Q: This site on bacterial PhnA protein mixes lysines, arginines and acidic residues with small hydrophobic patches. How can a nanobody satisfy the charges while covering the nonpolar surface?

The target sequence: MVVKDSNGNQLNDGDSVSVIKDLSPKGAPTIKRGTKVKIRLTDNEEEVEGKVNGSMMVLRVEFLKKL

The starting nanobody: QVQLVESGGGLVQPGGSLRLSCAASGSDFSINDMGWYRQAPGKQRELVAHISDVGSTRYADSVKGRFTISRDNAKNTVYLQMNSLKPEDTAVYYCNEANTARDEDGELVYLGPPSWGQGTQVTVSS

Predicted starting complex, target first:
Amino acid sequence: MVVKDSNGNQLNDGDSVSVIKDLSPKGAPTIKRGTKVKIRLTDNEEEVEGKVNGSMMVLRVEFLKKL
Amino acid sequence: QVQLVESGGGLVQPGGSLRLSCAASGSDFSINDMGWYRQAPGKQRELVAHISDVGSTRYADSVKGRFTISRDNAKNTVYLQMNSLKPEDTAVYYCNEANTARDEDGELVYLGPPSWGQGTQVTVSS
């Protein structure tokens, strides 16, 4: 399984990514474009998890750019 | 973490009905949006039905009018009533969280769940 960011770059555990657009999750603060997130892989190639604004979030890779 | 157990699948003739159940444990159930996903052999997993924490529902075009998602927060349970079943509905069905966000253009997008359970097999065949 290979996980890729929105530009097709491979993502691995411990990588840092940037959110490429504002996201307004229900019940949580807005995740601003440019927010940096340290990630770990999940069992789904379309997603990663990381701590955002103090909370663990699962984010779709289409919203992320590898730094 | 929420643990989810899907049940109610089986073999059914075309045109038949099934009701799937998803029992959840954990306090996150009552505040999470929930969804039913399905995966047919060789296909990607797709979200087919979504229900918000307050009961608002959305459906994939392929199941609109035939499937109904509901929830009972007192029992931490989500249901999928499937009517007028077709061979194309044959898949493993999964229940999971289906939380959403709005992007800067106002479009609704789904956030991903971290893991998947075993699912329940639905087979529609004569």

A: It begins mainly with its CDR3 loop, plus acidic residues in CDR1 and CDR2. All structures and binding outcomes here are computed from modelled interfaces, not measured. Numbering is sequential along each chain, and every mutation is in the binder.

Q: Say the first trial puts D53A and T100W into the starting design. Gain, loss or no real change?

A: A large predicted loss. Binder Asp53 in CDR2 forms a salt bridge with target Lys26, whose backbone hydrogen-bonds to that of binder Thr100 in CDR3. Alanine removes the charge and tryptophan adds bulk, and the variant finds no reliable pose.

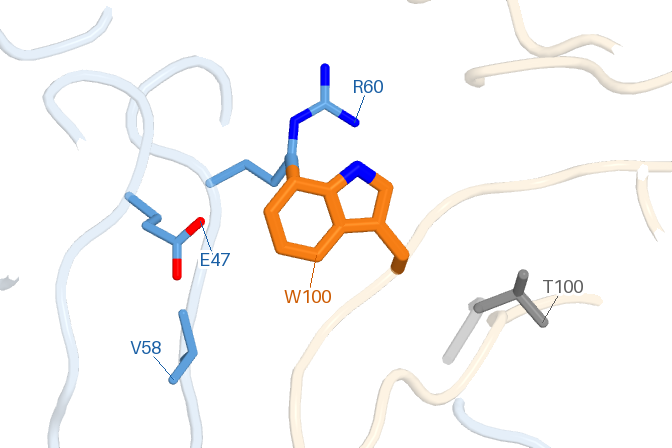
T100W is shown with target Glu47, Val58 and Arg60, with the old side chain gray, the new one orange and the target's residues blue. Only one of the repeated predictions is pictured each time, with dashes for its possible hydrogen bonds; only those that persist from model to model count as bonds in the text.

Q: What's the verdict on D53T, A101V, R102D and Y110R?

A: Unfavorable: much weaker predicted binding, with no dependable placement. Besides removing the same charge, this enlarges binder Ala101, which rests against target Leu23, Ser24 and Pro25. It also reverses the charge at binder 102 and puts a cation near target Arg60. Any of these could hurt.

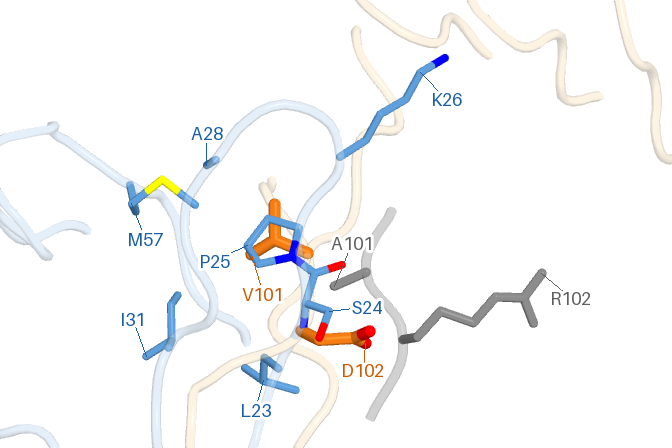
A101V and R102D are overlaid on the incumbent's pose near target Leu23, Ser24 and Pro25.

Q: Do D53Y, R102K, L111F and P113V make the binder stickier?

A: No, far less sticky in the prediction, and the pose is uncertain. Tyrosine cannot replace the salt bridge, and phenylalanine may crowd the spot where binder Leu111 meets target Pro25.

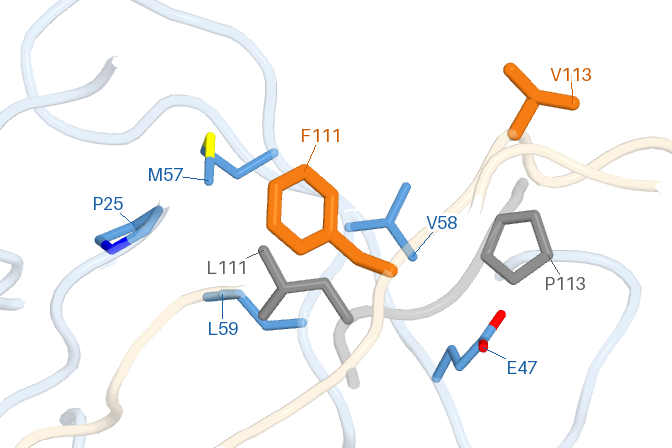
L111F and P113V are overlaid on the incumbent's pose near target Pro25, Val58 and Leu59.

Q: Claim: with T100I, R102Y, P113A and P114H, the variant and the incumbent bind about equally. True or false?

A: False; the variant is predicted to bind better and becomes the incumbent. Binder 100 and 102 keep their backbone bonds to target Lys26 and Ser24. His114 packs against target Val58, which proline only grazed, and binder Leu111 gains a backbone bond with target Arg60. Removing two prolines may let CDR3 settle against that strand, though the four mutations cannot be separated.

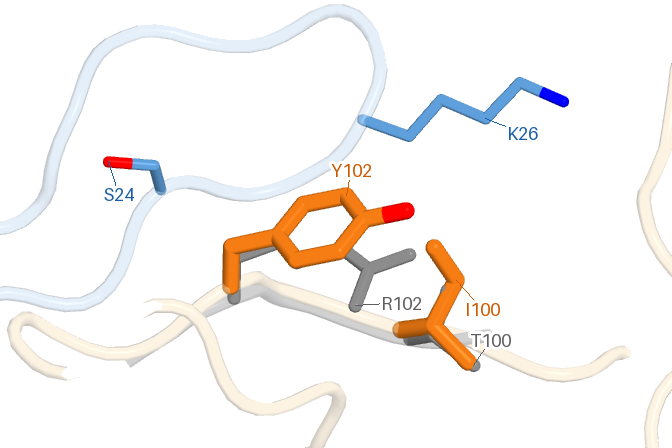
R102Y and T100I are shown with target Ser24 and Lys26.

Q: What's the outcome of D53Q, Y102S, V109F and Y110Q?

A: A steep predicted reduction, with no trustworthy pose. Glutamine is polar but lacks the charge that pairs with target Lys26. Binder Val109, lying against target Phe63, also grows, while Tyr110 gives up the ring that now rests on target Arg60.

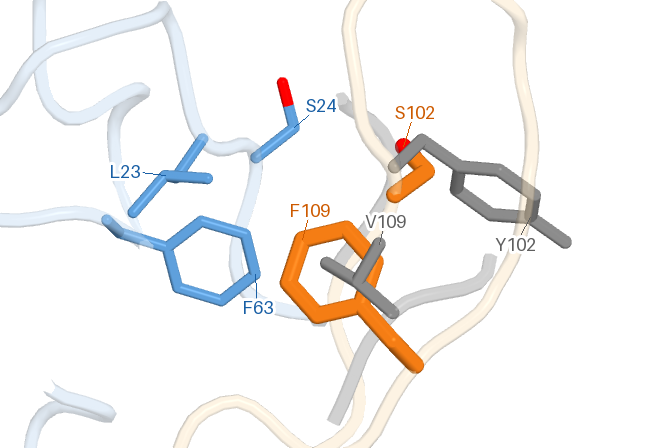
Y102S and V109F are shown with target Leu23, Ser24 and Phe63.

Q: Suppose we introduce D103E, L111R, A113P and H114Y. Gain, loss or no change?

A: A large predicted loss, and the binder's position is unclear. Arginine brings charge to where Leu111 covers the nonpolar target residues Leu23 and Pro25. Lengthening binder Asp103 could also disturb its salt bridge with target Lys21.

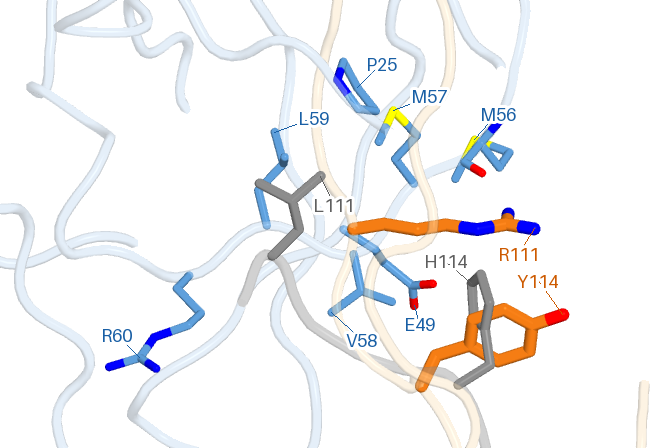
L111R and H114Y are overlaid on the incumbent's pose near target Pro25, Val58 and Arg60.

Q: And the verdict on Y102E, L111P, G112A and A113Y?

A: Strongly unfavorable in the model, which settles on no pose. Proline at binder 111 has no backbone NH and restricts the chain, so it may disrupt the pairing with target Arg60. The next two positions, which only skim target Glu47 and Val58, may lack room to grow.

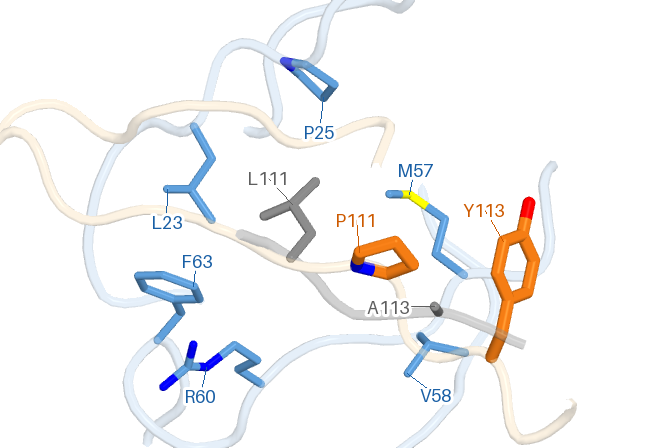
L111P and A113Y are overlaid on the incumbent's pose near target Pro25, Val58 and Arg60.

Q: Is the binder stickier with Y102F and Y110W?

A: Yes, much stickier by prediction, and this becomes the incumbent. Phe102 keeps the backbone bond with target Ser24. Trp110 packs on target Arg60 as tyrosine did, and its backbone now hydrogen-bonds to that residue. A broad indole suits arginine's flat, charged group, a plausible explanation, although the loss of the hydroxyl at 102 may contribute.

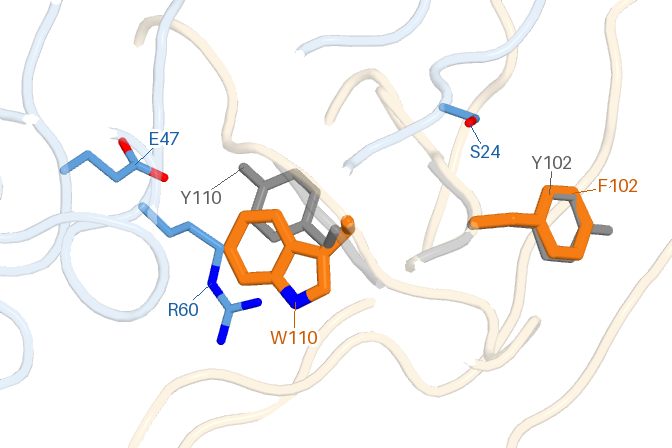
Y110W and Y102F are shown with target Ser24, Glu47 and Arg60.

Q: Claim: D33R, S52I, A101G and L111I leave binding about the same. True or false?

A: False; predicted binding is far worse, with no credible pose. Binder Asp33 in CDR1 also forms a salt bridge with target Lys26, and arginine would be expected to repel that lysine. Glycine also removes the methyl with which binder Ala101 can touch target Ser24 and Pro25.

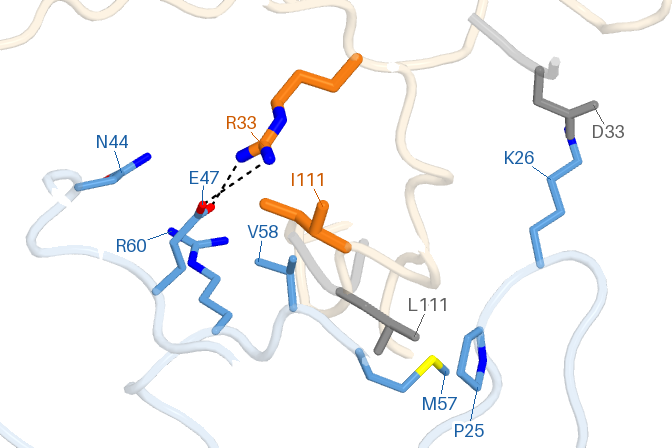
L111I and D33R are shown with target Pro25, Lys26 and Val58.

Q: What comes of E104R and L111R?

A: A large predicted reduction, without a firm pose. Binder Glu104 sits near the like charge of target Asp22, so reversal might look helpful. But it also hydrogen-bonds to that residue's backbone and leans on target Lys21, which arginine could repel. The loss of Leu111's hydrophobic packing is an equally plausible cause.

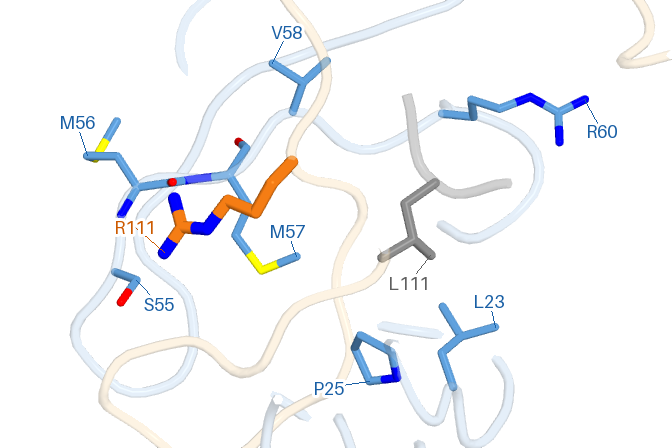
L111R is overlaid on the incumbent's pose near target Leu23, Pro25 and Arg60.

Q: Say we make W110I and H114L. Gain, loss or neither?

A: A heavy predicted loss, with placement in doubt. The rings lying against target Arg60 and Val58 both become aliphatic side chains, so hydrophobicity alone seems insufficient.

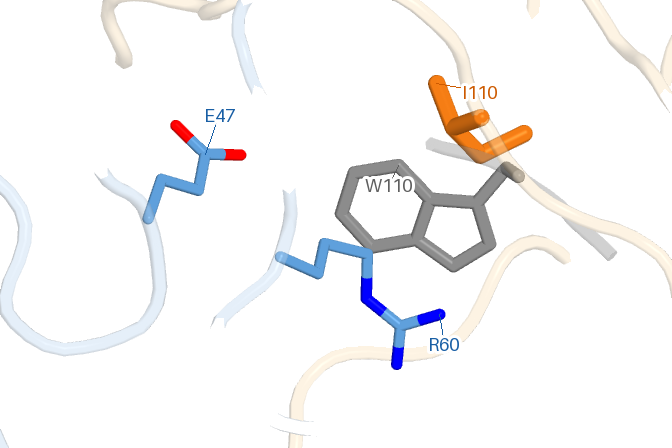
W110I is overlaid on the incumbent's pose near target Glu47 and Arg60.

Q: How about the verdict on S52A and W110F?

A: Unfavorable: far weaker predicted binding. Binder 52 only brushes target Lys26 either way. Phe110 still packs on target Arg60 but loses the hydrogen bond, and framework Gln44 loses contact with target Glu46. The smaller ring may seat the binder differently.

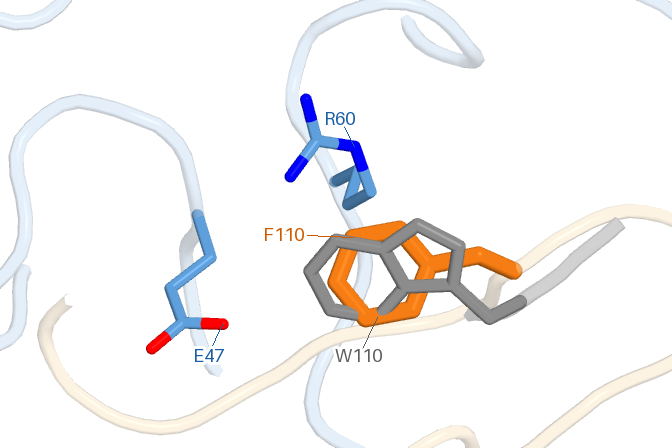
W110F is shown with target Glu47 and Arg60.

Q: Do F102N, E104Q, W110N and H114F add stickiness?

A: No, the prediction is far less sticky, with no convincing pose. Asparagine offers target Arg60 much less surface than tryptophan, and glutamine removes a negative charge beside target Lys21. The individual effects are unresolved.

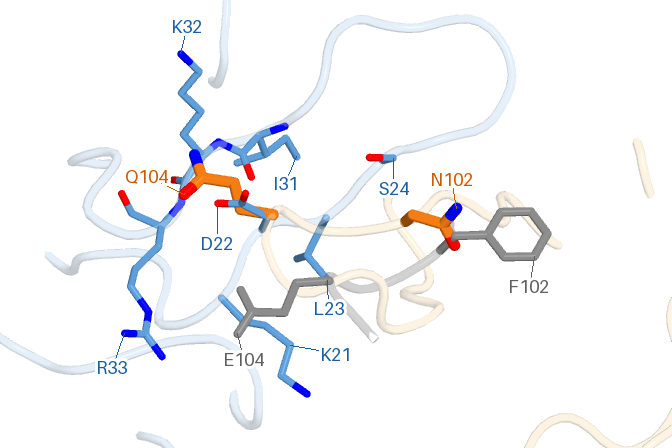
E104Q and F102N are overlaid on the incumbent's pose near target Lys21, Asp22 and Ser24.

Q: Claim: the variant with F102Y and H114L matches the incumbent. True or false?

A: False; it is predicted to bind far worse. Tyr102 keeps the backbone bond with target Ser24, and Leu114 still packs on target Val58, so the contacts do not explain the drop.

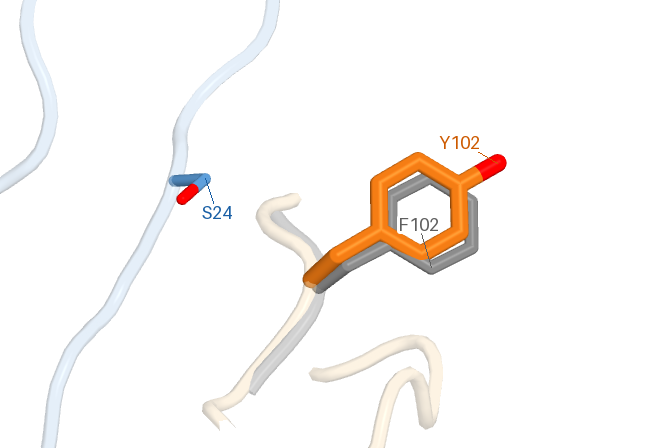
F102Y is shown with target Ser24.

Q: What's the outcome of S52G, F102L, D103N and V109I?

A: A large predicted reduction. Leu102 and Ile109 preserve their contacts with target Ser24 and Phe63, while Gly52 has no steady partner. The clearest change is that neutral Asn103 loses both the packing and the salt bridge with target Lys21, and merely grazes target Asp22. That likely contributes.

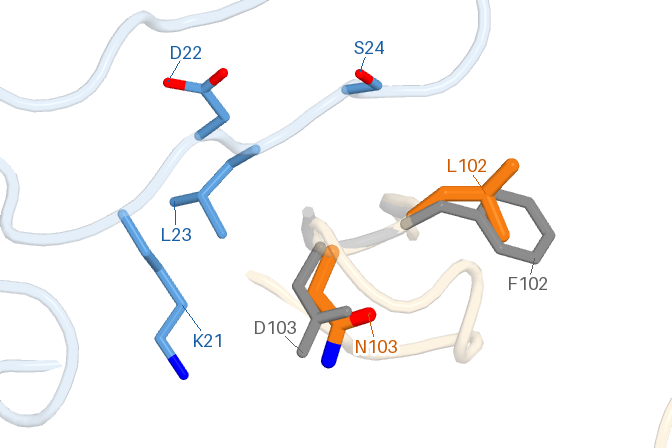
F102L and D103N are shown with target Lys21, Asp22 and Ser24.

Q: Suppose we engineer in I100T and W110I. Gain, loss or no change?

A: A large predicted loss. Thr100 keeps the backbone bond with target Lys26, but binder Asp33 no longer packs against that lysine. Ile110 loses the hydrogen bond to target Arg60 and only skims it and Phe63, again suggesting that a broad ring fits better.

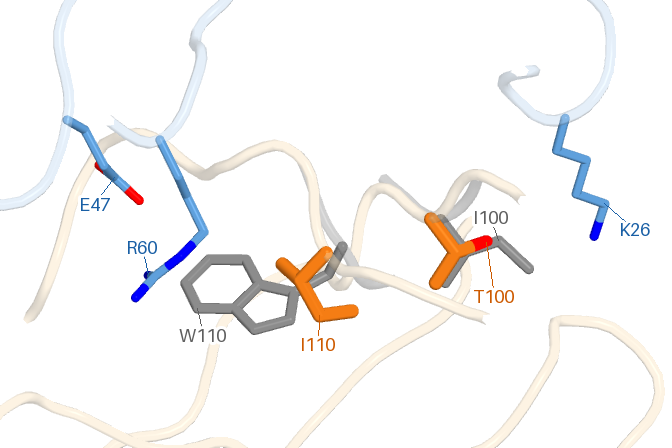
W110I and I100T are shown with target Lys26, Glu47 and Arg60.

Q: Which design is best overall?

A: The one carrying T100I, R102F, Y110W, P113A and P114H. It is predicted to bind far better than the start, with moderate confidence in its interface.

Its sequence: QVQLVESGGGLVQPGGSLRLSCAASGSDFSINDMGWYRQAPGKQRELVAHISDVGSTRYADSVKGRFTISRDNAKNTVYLQMNSLKPEDTAVYYCNEANIAFDEDGELVWLGAHSWGQGTQVTVSS

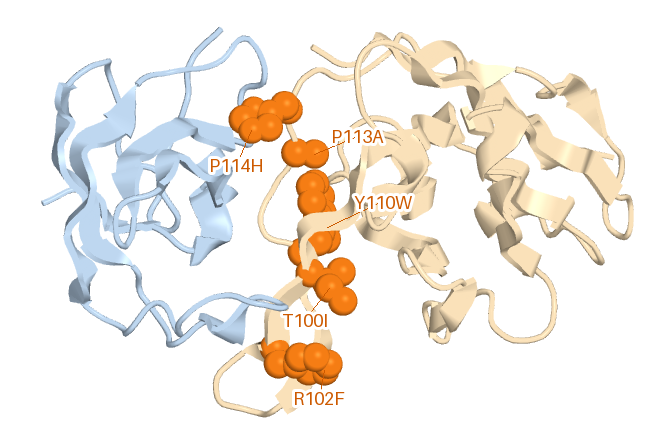
The final complex is shown with the target pale blue, the binder pale orange and side chains that differ from the start as orange spheres.

Q: What does this target want from a binder?

A: Mutations always came in groups, so preferences at single positions are inferences. The predictions favor acidic side chains facing the target's lysines: binder Asp33 and Asp53 at Lys26, and Asp103 and Glu104 at Lys21. Binder Ile100, Phe102 and Glu104 pair their backbones with the target's stretch from Asp22 to Lys26, with small Ala101 tucked against it.

Further along CDR3, the predictions favor Val109 on target Phe63, the broad Trp110 on target Arg60, Leu111 over target Leu23 and Pro25, and His114 on target Val58. Binder Ala113 and framework Trp116 add hydrogen bonds to target Glu47. They argue against neutralizing or reversing the acids, shrinking Trp110, or replacing Leu111 or His114, even with another hydrophobic residue.